Redesigning a minibinder for a Bacteroides RHS repeat protein

The target was an RHS repeat-associated core domain-containing protein from Bacteroides, possibly just one domain of it.

Target sequence: MKNGKYLQQHLKYNYTYDDKGNVSQKEVLKWNEITKVFEKQYCLNITYNAQETSIEYTAWDNKTGAYSDSRAKAVYQTTNAGQGFNYLSYEWNKKENNWNLAKEHAILYGDNALMADK

Starting binder sequence: DEEEEEEEEVSEAAIILFLSALLMIAQEIFGRLSGRKDELTEAFTKKAKGKSSYKDLIKVFKKLIKKLKALQSQ

Predicted starting complex, target first:
Amino acid sequence: MKNGKYLQQHLKYNYTYDDKGNVSQKEVLKWNEITKVFEKQYCLNITYNAQETSIEYTAWDNKTGAYSDSRAKAVYQTTNAGQGFNYLSYEWNKKENNWNLAKEHAILYGDNALMADK
Amino acid sequence: DEEEEEEEEVSEAAIILFLSALLMIAQEIFGRLSGRKDELTEAFTKKAKGKSSYKDLIKVFKKLIKKLKALQSQ
Repeated sequence: MKNGKYLQQHLKYNYTYDDKGNVSQKEVLKWNEITKVFEKQYCLNITYNAQETSIEYTAWDNKTGAYSDSRAKAVYQTTNAGQGFNYLSYEWNKKENNWNLAKEHAILYGDNALMADK
Repeated sequence: DEEEEEEEEVSEAAIILFLSALLMIAQEIFGRLSGRKDELTEAFTKKAKGKSSYKDLIKVFKKLIKKLKALQSQ
């Protein structure tokens, strides 16, 4: 019970799927208690490649009535024969007009990596 | 952390992206290990609520995967 009151209308999700049936877009809306409508917040746009999956974040801009250009994206890549992945987070660099790598994590979850006494 | 004092929405975006990536990976692993995909999704989301660091989210992720593997081996 995450809110302690009836906030089931707090968030609403709209999904779009690619030709293979995988989610390619997730739109998130938030219930506005004053106006009594769901208001657009952000979209996640997901692209699947053979070795990696990309997720881009775009925020709704009320002033323009459109989603803004992406300001953040992430990529994860399966490693270690499916027993781990790399996670790369990018932020937009306005000076270079390009993405900069901001964070990188290597996460292992194979049996050896999860077991402390091995 | 304190570095995000003026760009909270950007920091929120980074956490949202990481949560989404972890959830997608967990769903793939959960489908391989137990066939009860919705249970892991709900548990991860609940335990990850309020976490705002990569390190803490990775810990939650690994704990849930470890628990699933232990249950599957029983």

Every structure and every effect on binding described here was predicted by computation, and none was measured.

The first trial changed the binder's Ala21 to Trp and Lys69 to His, and predicted affinity fell. Ala21, in the first helix, had rested against the target's Tyr76 and Tyr87. Tryptophan reached further, to target residues including Phe85, His105 and Ile107, but the binder shifted and its Leu22 and Ile25 lost contacts. His69 also lacked the lysine's hydrogen bond to the backbone of target Tyr109. The large ring may have made room for itself at its neighbors' expense.

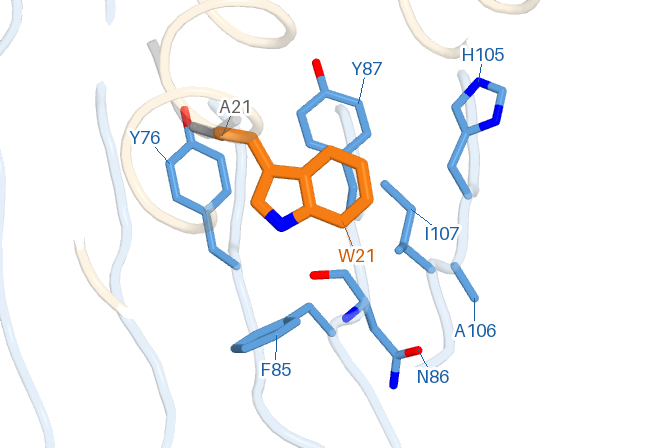
Ala21 to Trp, with the old side chain in gray, the new one in orange, and target residues including Tyr76, Phe85 and Tyr87 in blue. Here and below, any dashes link polar atoms that lie close in one sampled model; a bond that most other predictions lack is treated as absent in the text.

The second trial, again on the starting sequence, changed Tyr54 to Trp and Lys66 to Glu. The result was expected to be a weaker binder. Trp54, in the third helix, kept the tyrosine's contacts with target Tyr87, Lys103 and His105 and added Ser89, while position 66 had no stable partner in either form. The binder settled differently, perhaps to accommodate the larger ring, though the charge reversal could also have mattered.

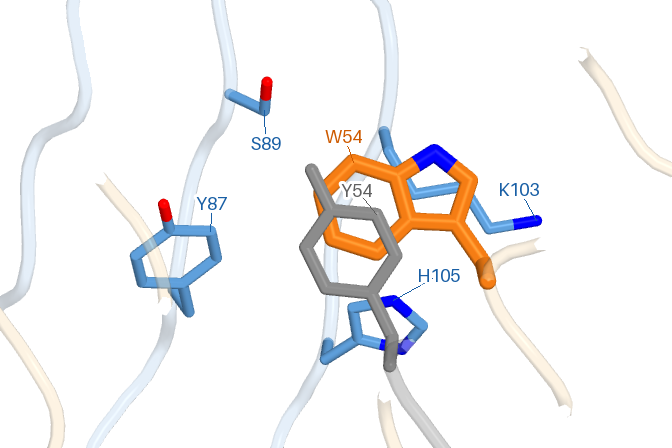
Tyr54 to Trp beside the target's Tyr87, Ser89, Lys103 and His105.

Ala13 to Val, Ile58 to Leu and Lys69 to Pro came together in the third trial, and predicted affinity held about steady. Val13 met target Tyr57 as alanine had, and Leu58 kept target Ile107 but let go of His105. Proline could not supply the lysine's hydrogen bond to target Tyr109, which suggested that this bond was dispensable. The replacements were not kept.

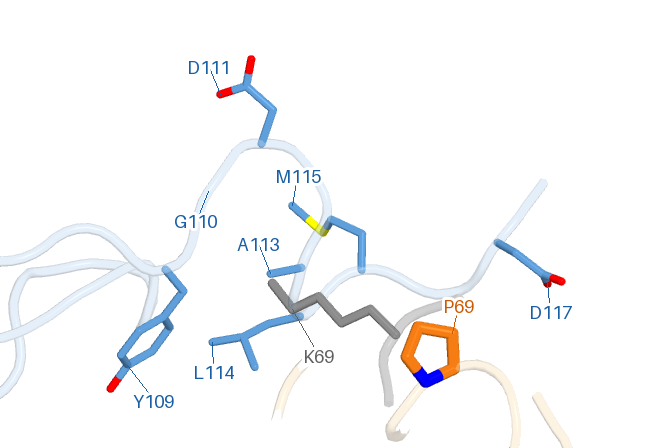
Lys69 to Pro, shown with target residues including Tyr109, Gly110 and Asp111.

In the fourth trial, Ser20 to Ala and Thr45 to Val made no real difference to predicted affinity. Both serine and alanine at position 20 only grazed the target's Leu44 and Ile55, and position 45, in the second helix, made no lasting contact. The serine hydroxyl seemed to contribute little, and the starting design remained the parent sequence.

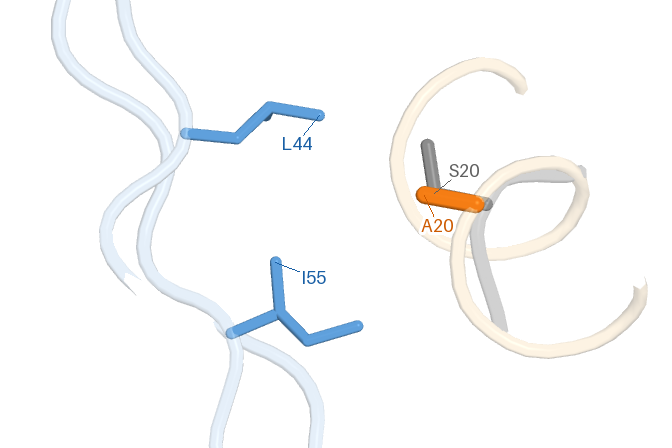
Ser20 to Ala near the target's Leu44 and Ile55.

The fifth trial changed Phe18 to Ser and Lys46 to Ala, and predicted affinity fell sharply. Phe18 had lain against target Tyr87 and hydrogen bonded to it through its own backbone, whereas Lys46 had no regular partner on the target. The variant could not be placed reliably, so there were no new contacts to compare. Losing a large hydrophobic side chain at the interface was the likelier cause.

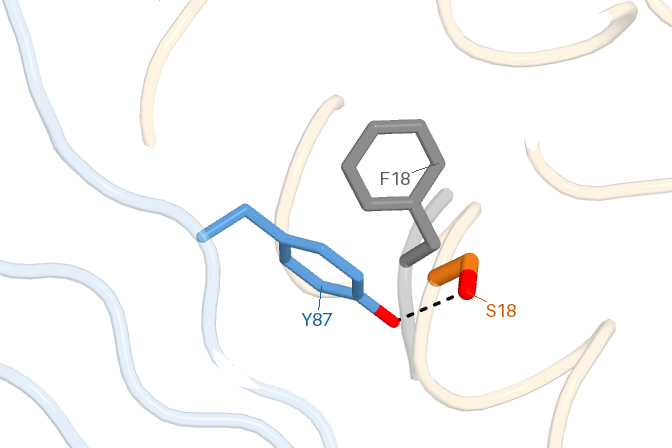
Phe18 to Ser, shown with the target's Tyr87.

The sixth trial combined Ala14 to Gln, Phe18 to Met and Met24 to Phe, giving a design expected to bind about as well as the parent sequence. Gln14 formed hydrogen bonds to target Ser89 and the backbone of Tyr90. Met18 preserved both interactions with target Tyr87, and Phe24 exchanged target Tyr48 for Val23 and Ile46 while holding Ile55 and Tyr76. New hydrogen bonds often buy little, because polar groups must give up water to make them. These replacements were left behind.

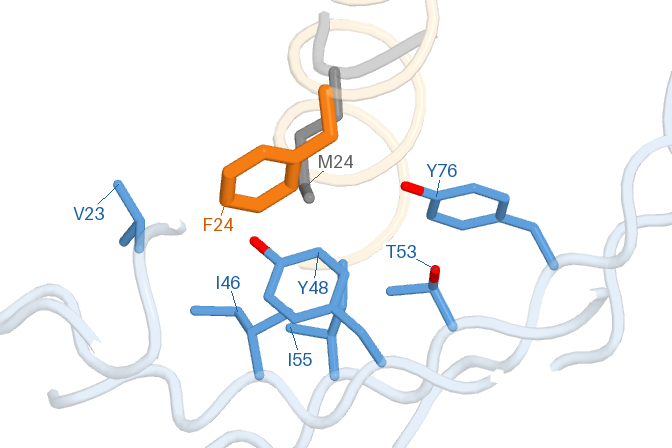
Met24 to Phe among target residues including Val23, Ile46, Tyr48, Ile55 and Tyr76.

With Lys46 to Arg and Tyr54 to Phe, the seventh trial left predicted affinity essentially unchanged. Arg46 found no stable contact. Phe54 stayed against the target's Tyr87 and His105 but lost Lys103, so a ring without the hydroxyl appeared sufficient in this setting. The parent sequence stayed as it was.

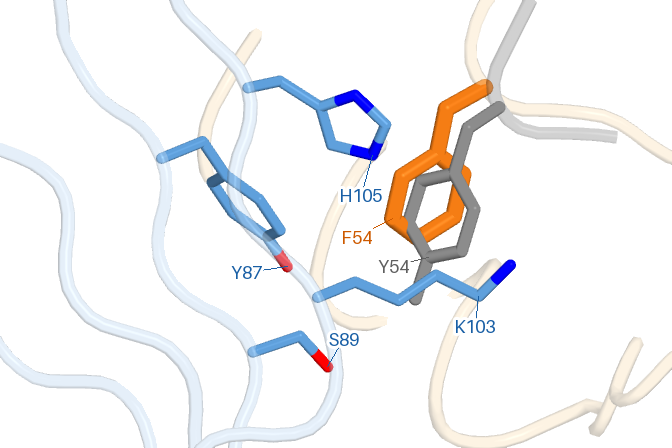
Tyr54 to Phe with the target's Tyr87, Ser89, Lys103 and His105.

The eighth trial changed Ala13 to Pro and Ile25 to Val, and predicted affinity rose. Pro13 still touched target Tyr57, and Val25 kept target Tyr76, Phe85 and Tyr109, so the contacts did not explain the gain. Proline can steady the beginning of a helix, and the smaller valine may have fitted more easily, but neither was tested alone. This design became the parent sequence.

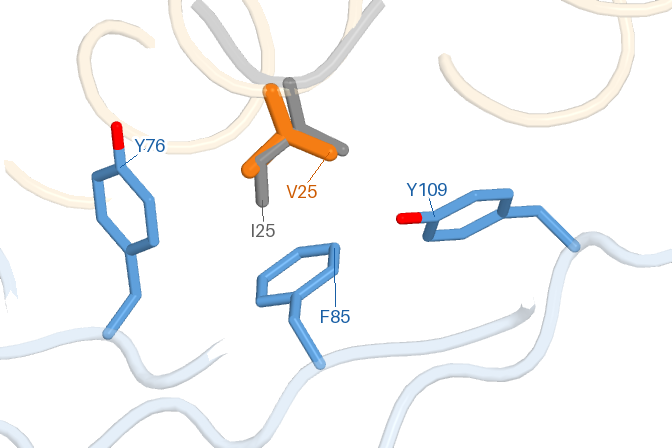
Ile25 to Val against the target's Tyr76, Phe85 and Tyr109.

The ninth trial added Ser20 to Thr, Leu22 to Met and Gly50 to Lys. This design was expected to be a much stronger binder. Threonine, with its extra methyl group, pressed against the target's Leu44 and Ile55, which serine had only brushed. Where Leu22 had reached only target Phe85, the longer, flexible methionine spanned Phe85, Tyr87 and Ile107. Lys50 had no lasting contact, though replacing glycine can stabilize a helix.

Elsewhere, binder Tyr54 gained a hydrogen bond to target Ser89, while binder Lys69 lost a salt bridge to target Asp111. Better coverage of two hydrophobic patches on the target's strands was a plausible reason for the gain, but the credit could not be divided. All three replacements passed into the new parent sequence.

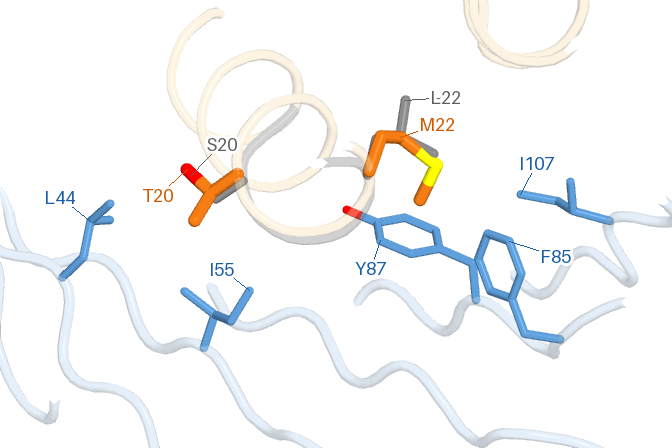
Leu22 to Met and Ser20 to Thr with the target's Leu44, Ile55, Phe85, Tyr87 and Ile107.

Phe18 to Leu, Ile29 to Leu and Lys69 to Arg lowered predicted affinity in the tenth trial. Locally, little seemed lost: Leu18 kept both interactions with target Tyr87, and Leu29 and Arg69 each lay against target Tyr109. However, the binder's unchanged Met22 came away from target Phe85, Tyr87 and Ile107, which pointed to an indirect cost.

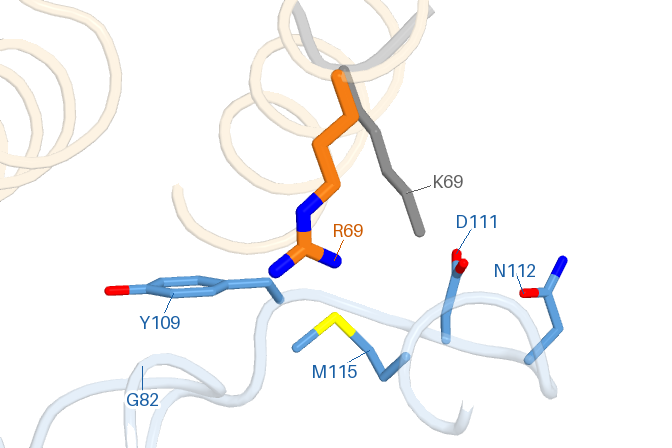
Lys69 to Arg near target residues including Tyr109, Asp111 and Asn112.

The eleventh trial changed Leu17 to Met and Thr20 to Val, yielding what was expected to be a far weaker binder. Met17 kept most of leucine's site, including target Ile55, Tyr57 and Ala74, but traded Ala72 for Glu56. Val20, though close to threonine in shape, held target Leu44 and lost Ile55. Binder Met22 again lost its contacts. Hydrophobic character alone was apparently not enough at one or both positions.

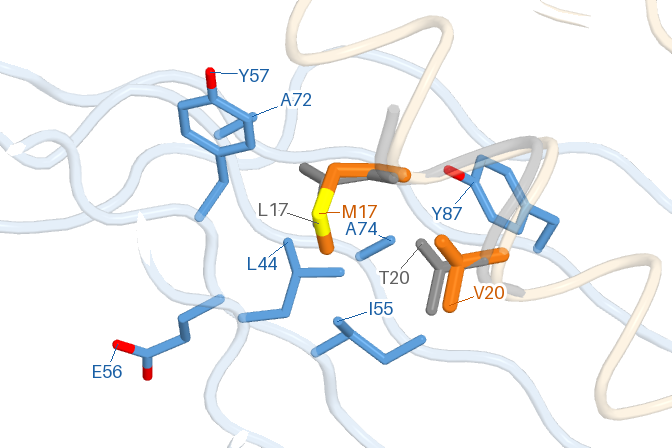
Leu17 to Met and Thr20 to Val among target residues including Leu44, Ile55, Tyr57 and Ala72.

In the twelfth trial, Phe18 to Leu was paired with Lys49 to Glu, and predicted affinity dropped steeply. Leu18 retained the interactions with target Tyr87, and position 49 had no steady partner before or after. Binder Met22 disengaged once more, even as the third helix gained contacts with target Phe85 and Ile107. Both Leu18 designs had lost the Met22 packing, hinting that Phe18 helped position this neighbor one helical turn away, although the charge reversal may have added its own cost.

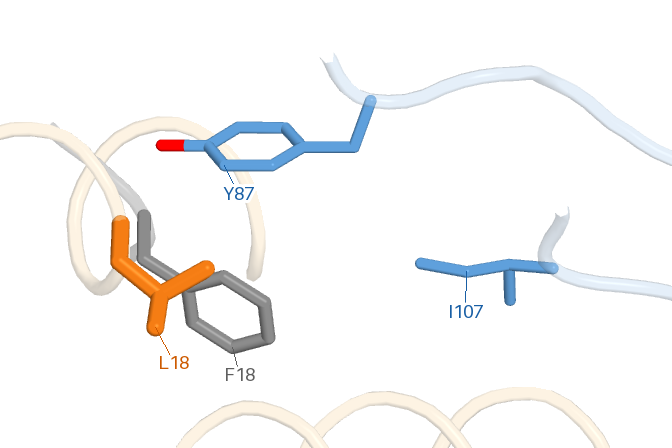
Phe18 to Leu beside the target's Tyr87 and Ile107.

The thirteenth trial made the replacements Pro13 to Gln, Phe61 to His and Lys69 to Ser. Much weaker binding was predicted. Gln13 kept target Tyr57 and added Ala72, while Ser69 made no stable contact. His61 stayed on target Phe85 and hydrogen bonded to Tyr109, but gave up Ile107, and binder Met22 lost its packing too. A polar ring may have suited this hydrophobic patch poorly, or removing the proline may have undone an earlier gain.

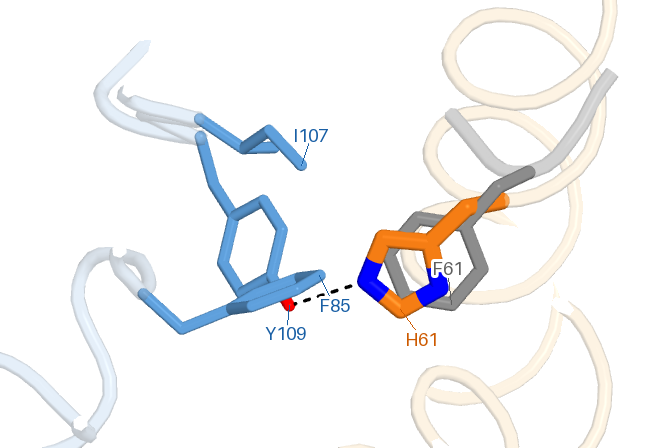
Phe61 to His with the target's Phe85, Ile107 and Tyr109.

Leu17 to Val, Thr20 to Tyr and Phe30 to Tyr made up the fourteenth trial, in which predicted affinity fell a long way. The shorter Val17 no longer reached target Ala72 and Lys73. Tyr20 kept target Leu44 but left Ile55 for Lys26 and Ile46, and Tyr30 lost a faint contact with target Ala116. Too little side chain at 17 and too much at 20 could each have spoiled the fit of the first helix.

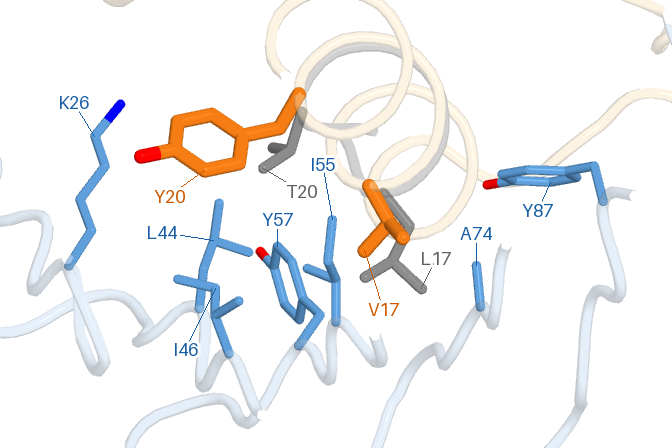
Leu17 to Val and Thr20 to Tyr among target residues including Lys26, Leu44, Ile46, Ile55 and Tyr57.

The fifteenth trial changed Glu8 to Pro and Ile65 to Val, and the design was expected to be a much weaker binder. Glu8, in a loop, had only skimmed target Lys103, and proline lost even that. Ile65 had leaned on target Tyr109, but valine, one carbon smaller, made no steady contact. That lost packing was a plausible cause, though stiffening the loop could not be ruled out.

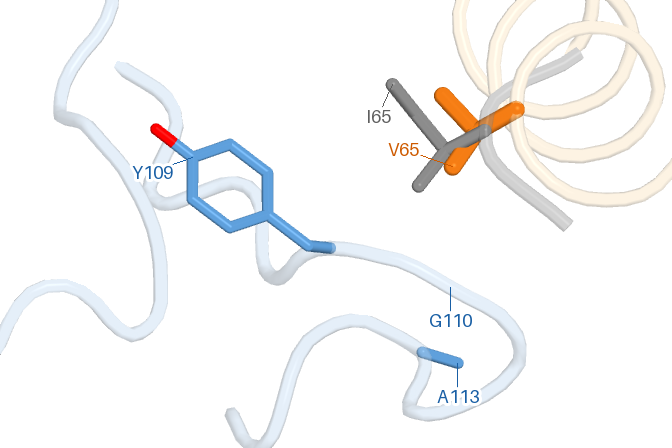
Ile65 to Val near the target's Tyr109, Gly110 and Ala113.

After Ile29 to Tyr and Lys62 to Leu in the sixteenth trial, predicted affinity stayed about level. Tyr29 kept target Tyr109, spread onto Leu114, Met115 and Ala116, and hydrogen bonded to the backbone of Gly82. Leu62 also met target Tyr109, while binder Glu28 stopped packing against target Tyr76. The broader contact brought no evident benefit, and neither replacement was kept.

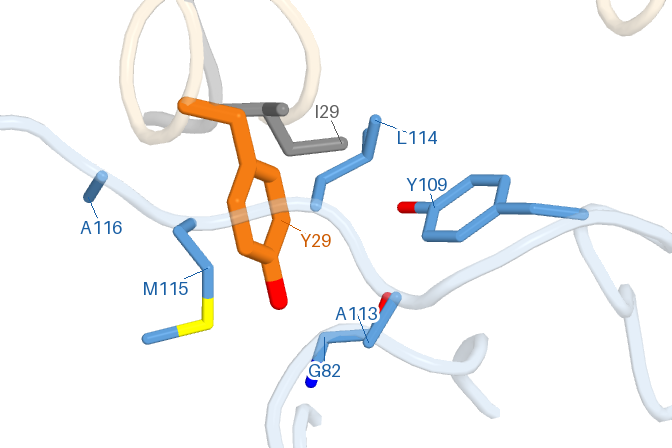
Ile29 to Tyr with target residues including Gly82, Tyr109, Leu114, Met115 and Ala116.

The best design overall came from the ninth trial and was expected to be a far stronger binder than the starting one. It carried Ala13 to Pro, Ser20 to Thr, Leu22 to Met, Ile25 to Val and Gly50 to Lys.

Final binder sequence: DEEEEEEEEVSEPAIILFLTAMLMVAQEIFGRLSGRKDELTEAFTKKAKKKSSYKDLIKVFKKLIKKLKALQSQ

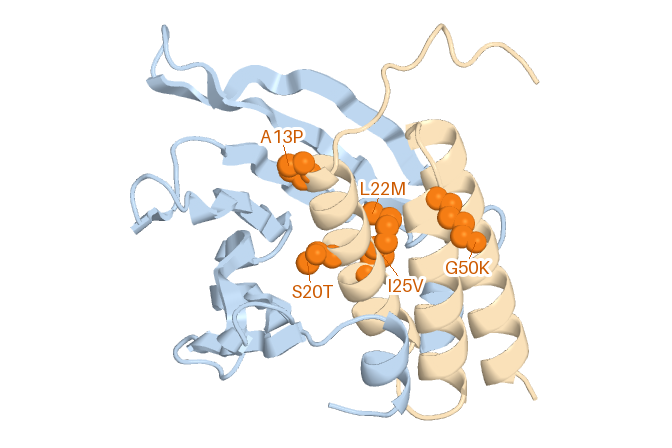
The final complex, with the target in pale blue, the binder in pale orange, and the side chains that differ from the start as orange spheres.

Taken together, the predictions favored a binder that laid closely fitted, mostly hydrophobic side chains across the target's strands. On the first helix, Pro13, Ile16, Leu17 and Thr20 covered the region around target Leu44, Ile55 and Tyr57. A small Ala21, along with Met24, Val25 and the hydrogen-bonding Glu28, met target Tyr76. A large Phe18 and a flexible Met22 engaged target Tyr87, with the methionine extending to Phe85 and Ile107. The third helix supplied an aromatic ring at 54 near target His105, and hydrophobic Ile58 and Phe61 over target Ile107. The binder's Ile29 and Ile65 both rested on target Tyr109.

The predictions went against designs with bulky rings at binder positions 20 or 21, valine at 20 or 65, methionine or valine at 17, serine or leucine at 18, tryptophan at 54, or histidine at 61. Each of these came with other replacements, so individual blame remained uncertain. Extra hydrogen bonds and wider contact at the edges did not reliably raise predicted affinity. What the predictions favored was a snug central fit that left the neighboring side chains, especially the binder's Met22, in place.